# A two-helix minibinder against serine acetyltransferase

A tryptophan sits at the heart of this site on serine acetyltransferase, surrounded by leucines, isoleucines and phenylalanines. Every structure here is computed, and every binding outcome is inferred from those structures without measurement.

Target sequence: MRTLIEDIKAIYRNDPAARNIEFLFYAGLWAITLHRITHFLWKAHIPLIPRILSQLTRFFTGVEIHPGATIGRGFFIDHGMGVVIGETTEIGNNCVLFHNVTLGGTGKHKKKRHPTLGSGVFVGTGATLLGPLNVGNNVRIGANTFIIMHDVPDNCTVVGSPGKIVIMDGKRVDIPLLPTKEPND

Starting binder: SEEELKEIKEALELPINTLKQALEQLKEAEESGGSPEEKAQARMIVMMATLFTILQTIVIPIEIAEN

Computed backbone of the complex, before any changes:
């Protein structure tokens, strides 16, 4: 309910060095705070201004969030530089993104074309997720993991390029995530 | 509505208390004869807390009105 408090708590939950009022130094907090304004303006169909503000946010924070992206509470971006979040992206609550993470499209879809993340998702440094794929709840995506056009079930750990599931429901597995979704807009 | 205003005031306590803490840190740096760098950092923190509070006067009402 109180998104501000949950966004701040996400900083302290995910960065053991954070202390007192140091949350003010986290570029990710400024990025998500400004995004909540641009997203509101976008939903109100205000022309140009949401995109301009999003680009100003990118200039100051290094985080590019399209105003159309829907992002839940408790969102934490660590370091922030090089993060790109596309227009039709949906992100649940308590998600963590590290730097150089791309949530993008493949260019093969017109409507929903960016990933959907559940709640409690962790996306490691440099990971790239492309297309309208669904990532379940409590998924951990390792550094530099590449996933394109394939859903990820709940409670998984995904690593590699191309990505594969190496832990599912606490058990070691070996399940490749090769593209299986087709454009269907 | 009167209930929405109460929720907004309660949510703004966090950014306002952050600003109060930043002002107290500035006062301590000035009273202790802190280095120029310590005083400049404390002033920067007050400025950031002020801006953050202003932004939250926009964000919090939007969030509450949409819920």

The binder's second helix runs across that tryptophan, target W30, toward target F40 and K43, while its first helix covers target L4, I8 and I21. Every swap is made in the binder, and each variant is compared with the parent sequence, meaning the best design so far.

## The second helix and the hydrophobic patch

Is any binding penalty predicted from F52L with E63D?

Result: Yes, a penalty. In the parent, F52 nestles among target L4, I8, F23, L24, L29 and W30, and E63 hydrogen-bonds to target T3. The variant has no reliable pose. Leucine may underfill the pocket, or aspartate may fall short of T3; the pair cannot tell us which.

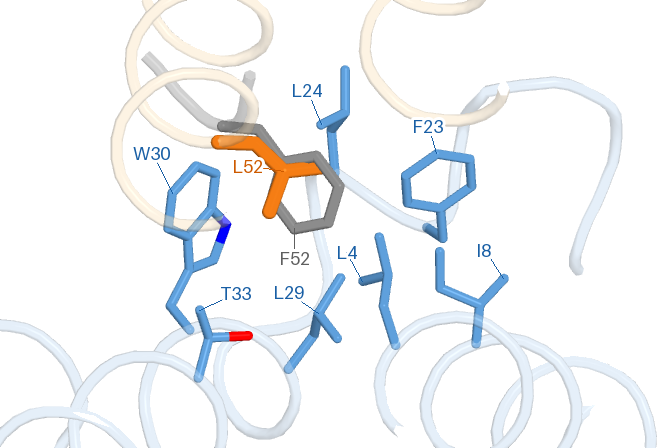
F52L amid target L4, I8, F23, L24, L29 and W30, with the old side chain gray, the new one orange and target residues blue. Here and below, any dashes link polar atoms that lie close in one sampled model; a bond that most other predictions lack is treated as absent in the text.

How does I60V alter predicted recognition of the target?

Result: Recognition is essentially unchanged. Isoleucine and valine both merely graze target L4, so the missing carbon seems to matter little. The swap is not kept.

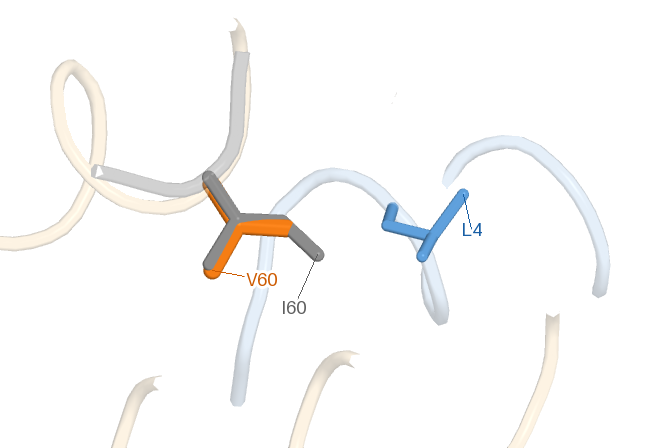
I60V beside target L4.

What binding outcome is expected from K39I with I45T?

Result: Likely comparable to the parent, which stays. Position 39 has no lasting target contact either way. T45 rests on target I21 and F25 as I45 did, plausibly because threonine keeps the branched shape. Binder L55 also picks up target T33 and I37.

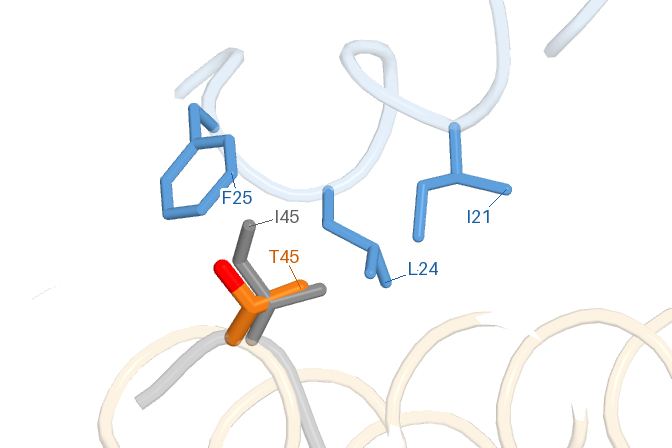
I45T near target I21, L24 and F25.

Would a variant with L55I and Q56R be expected to outcompete the parent?

Result: No, it would plausibly lose by a wide margin. Parent L55 lies on target W30 and L34, and Q56 on target L4, but the variant cannot be placed with confidence. Isoleucine branches closer to the backbone, and arginine brings bulk and charge to a greasy surface. Either could disturb the fit.

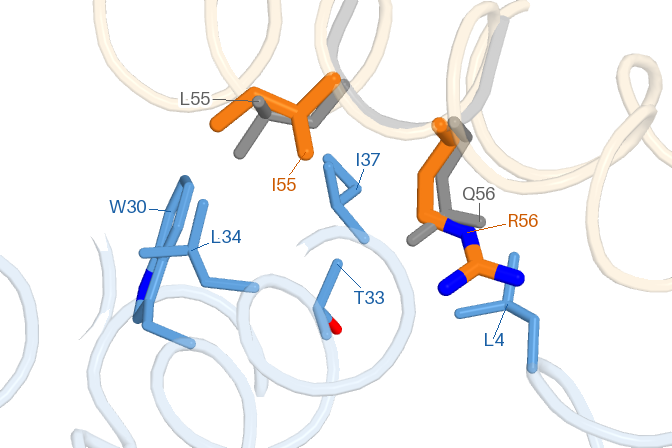
L55I and Q56R with target L4, W30, T33, L34 and I37.

Is Q56S a predicted improvement in binding?

Result: Yes, a large one, and this variant becomes the parent sequence. Glutamine presses on target L4, whereas serine only brushes it. Binder L55 gains target T33 and I37, but it also did so in the K39I and I45T variant without benefit. A likelier explanation is that removing a long polar side chain lets the helix settle more comfortably against the hydrophobic surface.

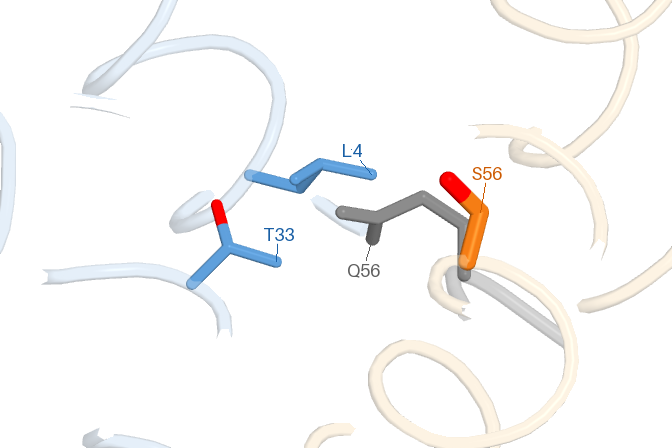
Q56S with target L4 and T33.

## The rim of the patch and the polar contacts

Is any binding penalty predicted from T18W with Q21F?

Result: Yes, a heavy one. Parent T18 fits against target I21, F23 and L24, and Q21 leans on target I21. With both rings installed, no dependable pose emerges. Aromatics often suit hydrophobic surfaces, but there may be no room for one or both here.

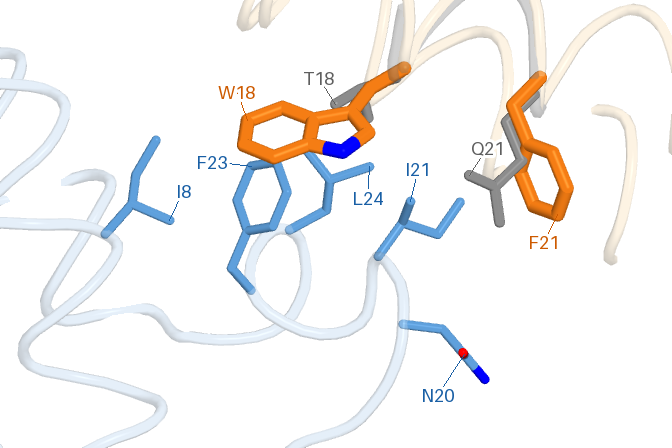
T18W and Q21F near target I8, I21, F23 and L24.

How does Q25N alter predicted recognition?

Result: Recognition worsens. Q25 just reaches target I21, and the shorter asparagine makes no stable contact. So faint a touch hardly explains the decline. Asparagine's weaker preference for helices may contribute.

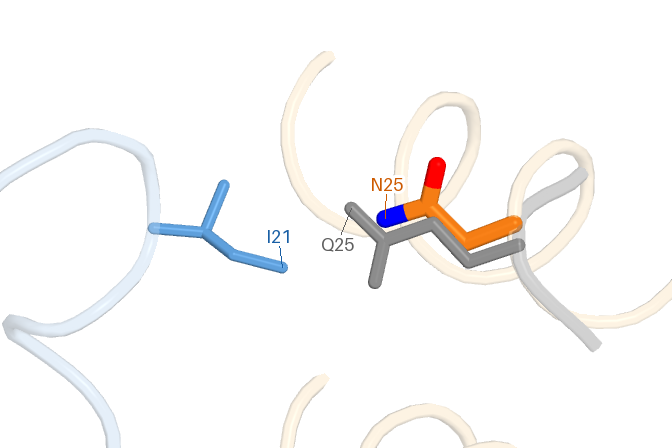
Q25N near target I21.

What binding outcome is expected from E63Y?

Result: Likely much impaired. In the current parent, E63 lies along target M1, R2 and T3 and hydrogen-bonds to both the backbone and side chain of T3. The tyrosine variant yields no trustworthy pose. This lone swap shows that the position matters, probably because a phenol ring cannot reproduce the carboxylate's reach and bonding geometry.

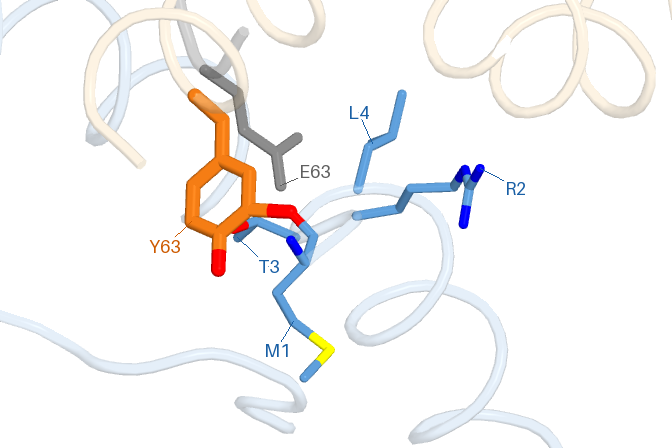
E63Y beside target M1, R2, T3 and L4.

Would a variant with S56V and E66R be expected to outcompete the parent?

Result: No, it would plausibly lose badly. Parent S56 skims target L4, while E66 rests on target F40 and forms a salt bridge with target K43. The variant's position on the target is unresolved. Valine may crowd position 56, and arginine would put like charges together at K43, but their effects cannot be separated.

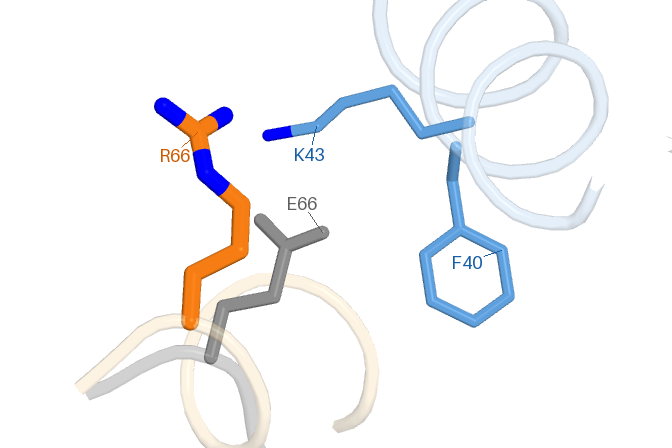
E66R with target F40 and K43.

Is T18A with I60V a predicted improvement in binding?

Result: Yes, an improvement, and both swaps enter the parent sequence. A18 keeps target I21 and F23 but releases L24. V60 keeps target L4 but releases M1, which I60 touches in the Q56S background. Binder F52 adds target T33. Alanine favors helices and may allow a closer fit. The earlier neutral result for I60V points toward T18A, but it comes from a different parent, so the credit remains uncertain.

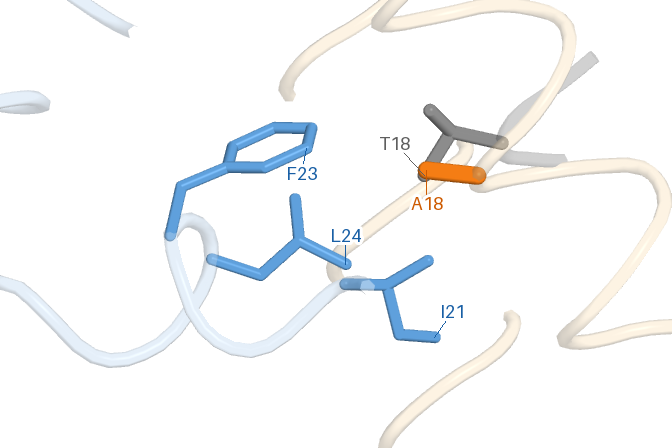
T18A against target I21, F23 and L24.

## The first helix and its neighbors on the second

Is any binding penalty predicted from K9E with L14E?

Result: Yes, a severe one. Position 9 has no persistent target contact before or after. L14 sits on target I8, whereas E14 lies against target F23. Trading a hydrophobic contact for a carboxylate beside an aromatic ring is probably costly, though K9E may also contribute.

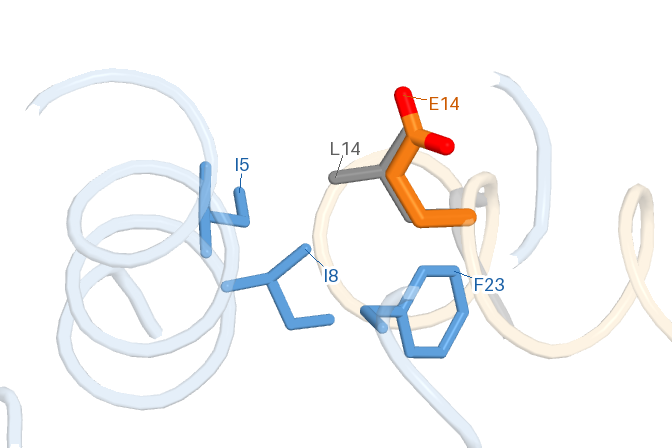
L14E near target I5, I8 and F23.

How does L14E with Q21E alter predicted recognition?

Result: Recognition worsens. E14 only skims target I8 and F23, in place of leucine's packing on I8. E21 retains glutamine's contact with target I21, and binder E63 picks up target M1. The weakened packing at 14 is a reasonable suspect, but both swaps add charge beside nonpolar residues.

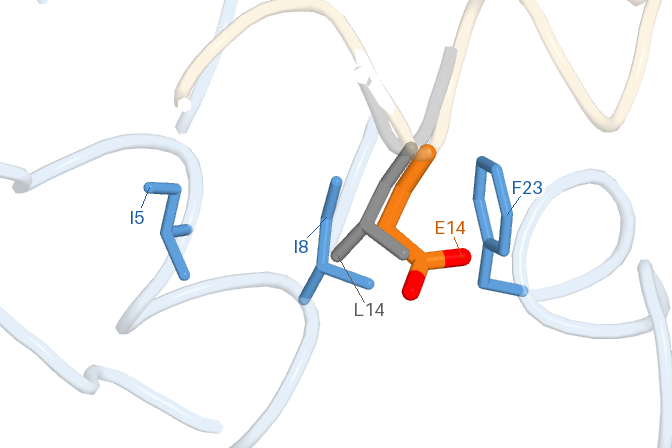
L14E with target I5, I8 and F23.

What binding outcome is expected from N17D?

Result: Likely comparable to the parent, which stays. Neither side chain engages the target consistently, which may be why this added charge is tolerated. Binder E63 again reaches target M1, with no evident gain.

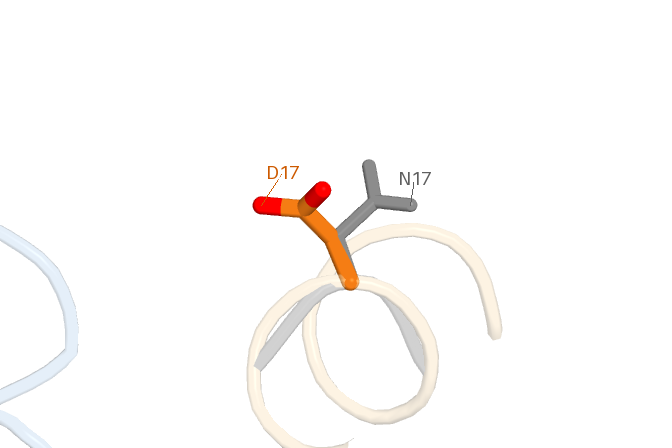
N17D, with no target residue close enough to be drawn.

Would the L51I variant be expected to outcompete the parent?

Result: Plausibly not; they look evenly matched, and the parent stays. Both isomers offer a hydrophobic surface to target W30. Binder M48 gains a contact with W30, while L55 loses target T33 and I37, with no clear net effect.

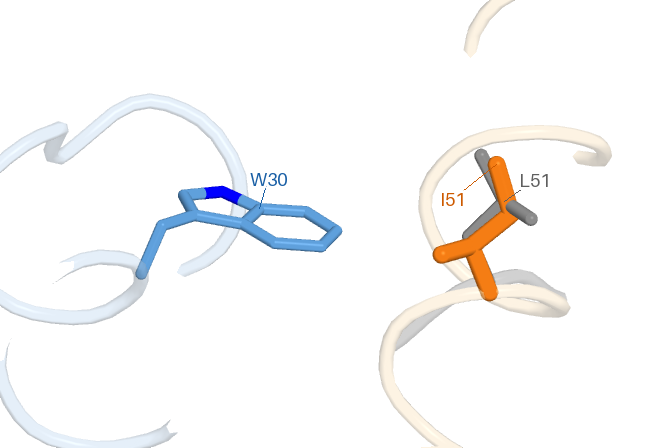
L51I against target W30.

Is Q21Y with F52K a predicted improvement in binding?

Result: No, it is a long step backward. Parent Q21 touches target I21, and F52 fills the pocket lined by target L4, I8, F23, L24, L29, W30 and T33. No convincing pose is found for the variant. Burying a charged lysine there should be expensive, although the tyrosine may share the blame.

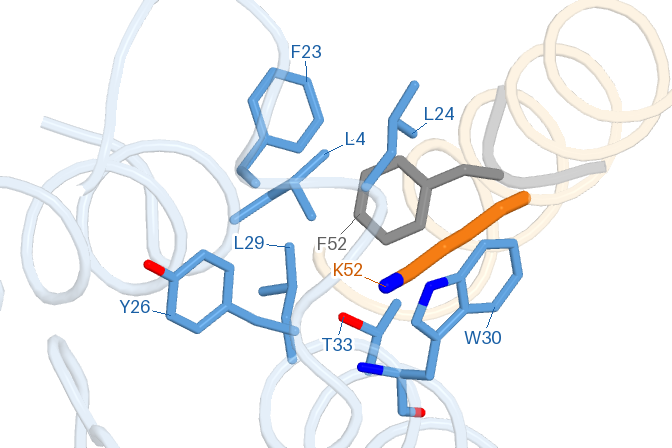
F52K, with the variant laid onto the parent's pose, among target L4, F23, L24, L29, W30 and T33.

Is any binding penalty predicted from L14E with L51I?

Result: Yes, a penalty. E14 again gives up leucine's packing on target I8 for glancing touches on I8 and F23, while I51 stays on target W30. Binder L55 loses target T33 and I37, and binder I62 loses I37. Since L51I alone is neutral in this same parent, L14E is the probable cause.

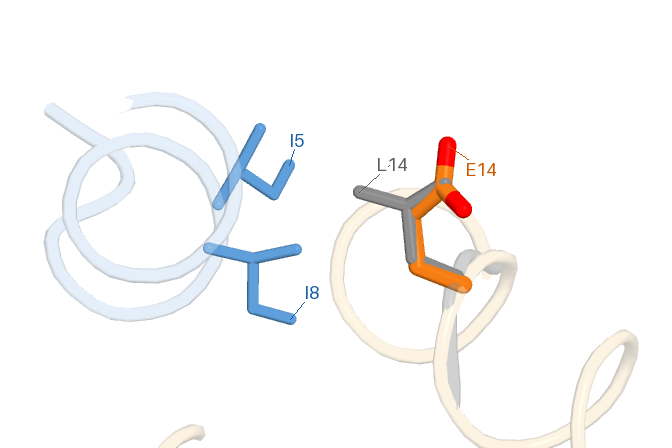
L14E beside target I5 and I8.

## What the site asks of a binder

The best design carries Q56S, T18A and I60V. It has a confidently modelled interface and is predicted to bind far better than the starting binder.

Final sequence: SEEELKEIKEALELPINALKQALEQLKEAEESGGSPEEKAQARMIVMMATLFTILSTIVVPIEIAEN

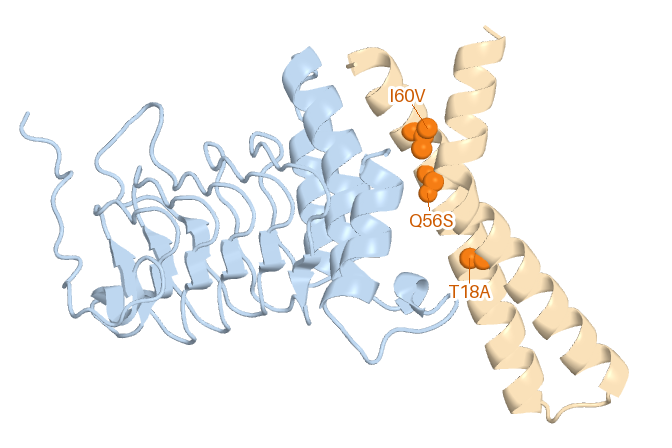
The whole final complex, with the target pale blue, the binder pale orange and the side chains that differ from the start as orange spheres.

The predictions favor a hydrophobic face centered on binder F52, in the pocket beside target W30. Binder M48, L51, L55, I58, V59 and I62 extend that face from target F25 to F40, and L14 covers target I8. Both variants that replace F52 fare worse, although each carries a second swap.

Small side chains are favored at binder position 56, where serine gives the clearest gain, and more tentatively at 18. The polar contacts call for glutamate at 63, bonded to target T3, and probably at 66, opposite target K43. Glutamine is preferred to asparagine at 25. Conservative hydrophobic swaps at 51 and 60 appear tolerated, as do threonine at 45 and the changes tried at noncontacting positions 17 and 39.

The predictions argue against glutamate at binder position 14 and tyrosine at 63. With less certainty, because the evidence comes from paired swaps, they also discourage charge at 52, bulk at 18 or 56, aromatic rings at 21 and a positive charge facing target K43.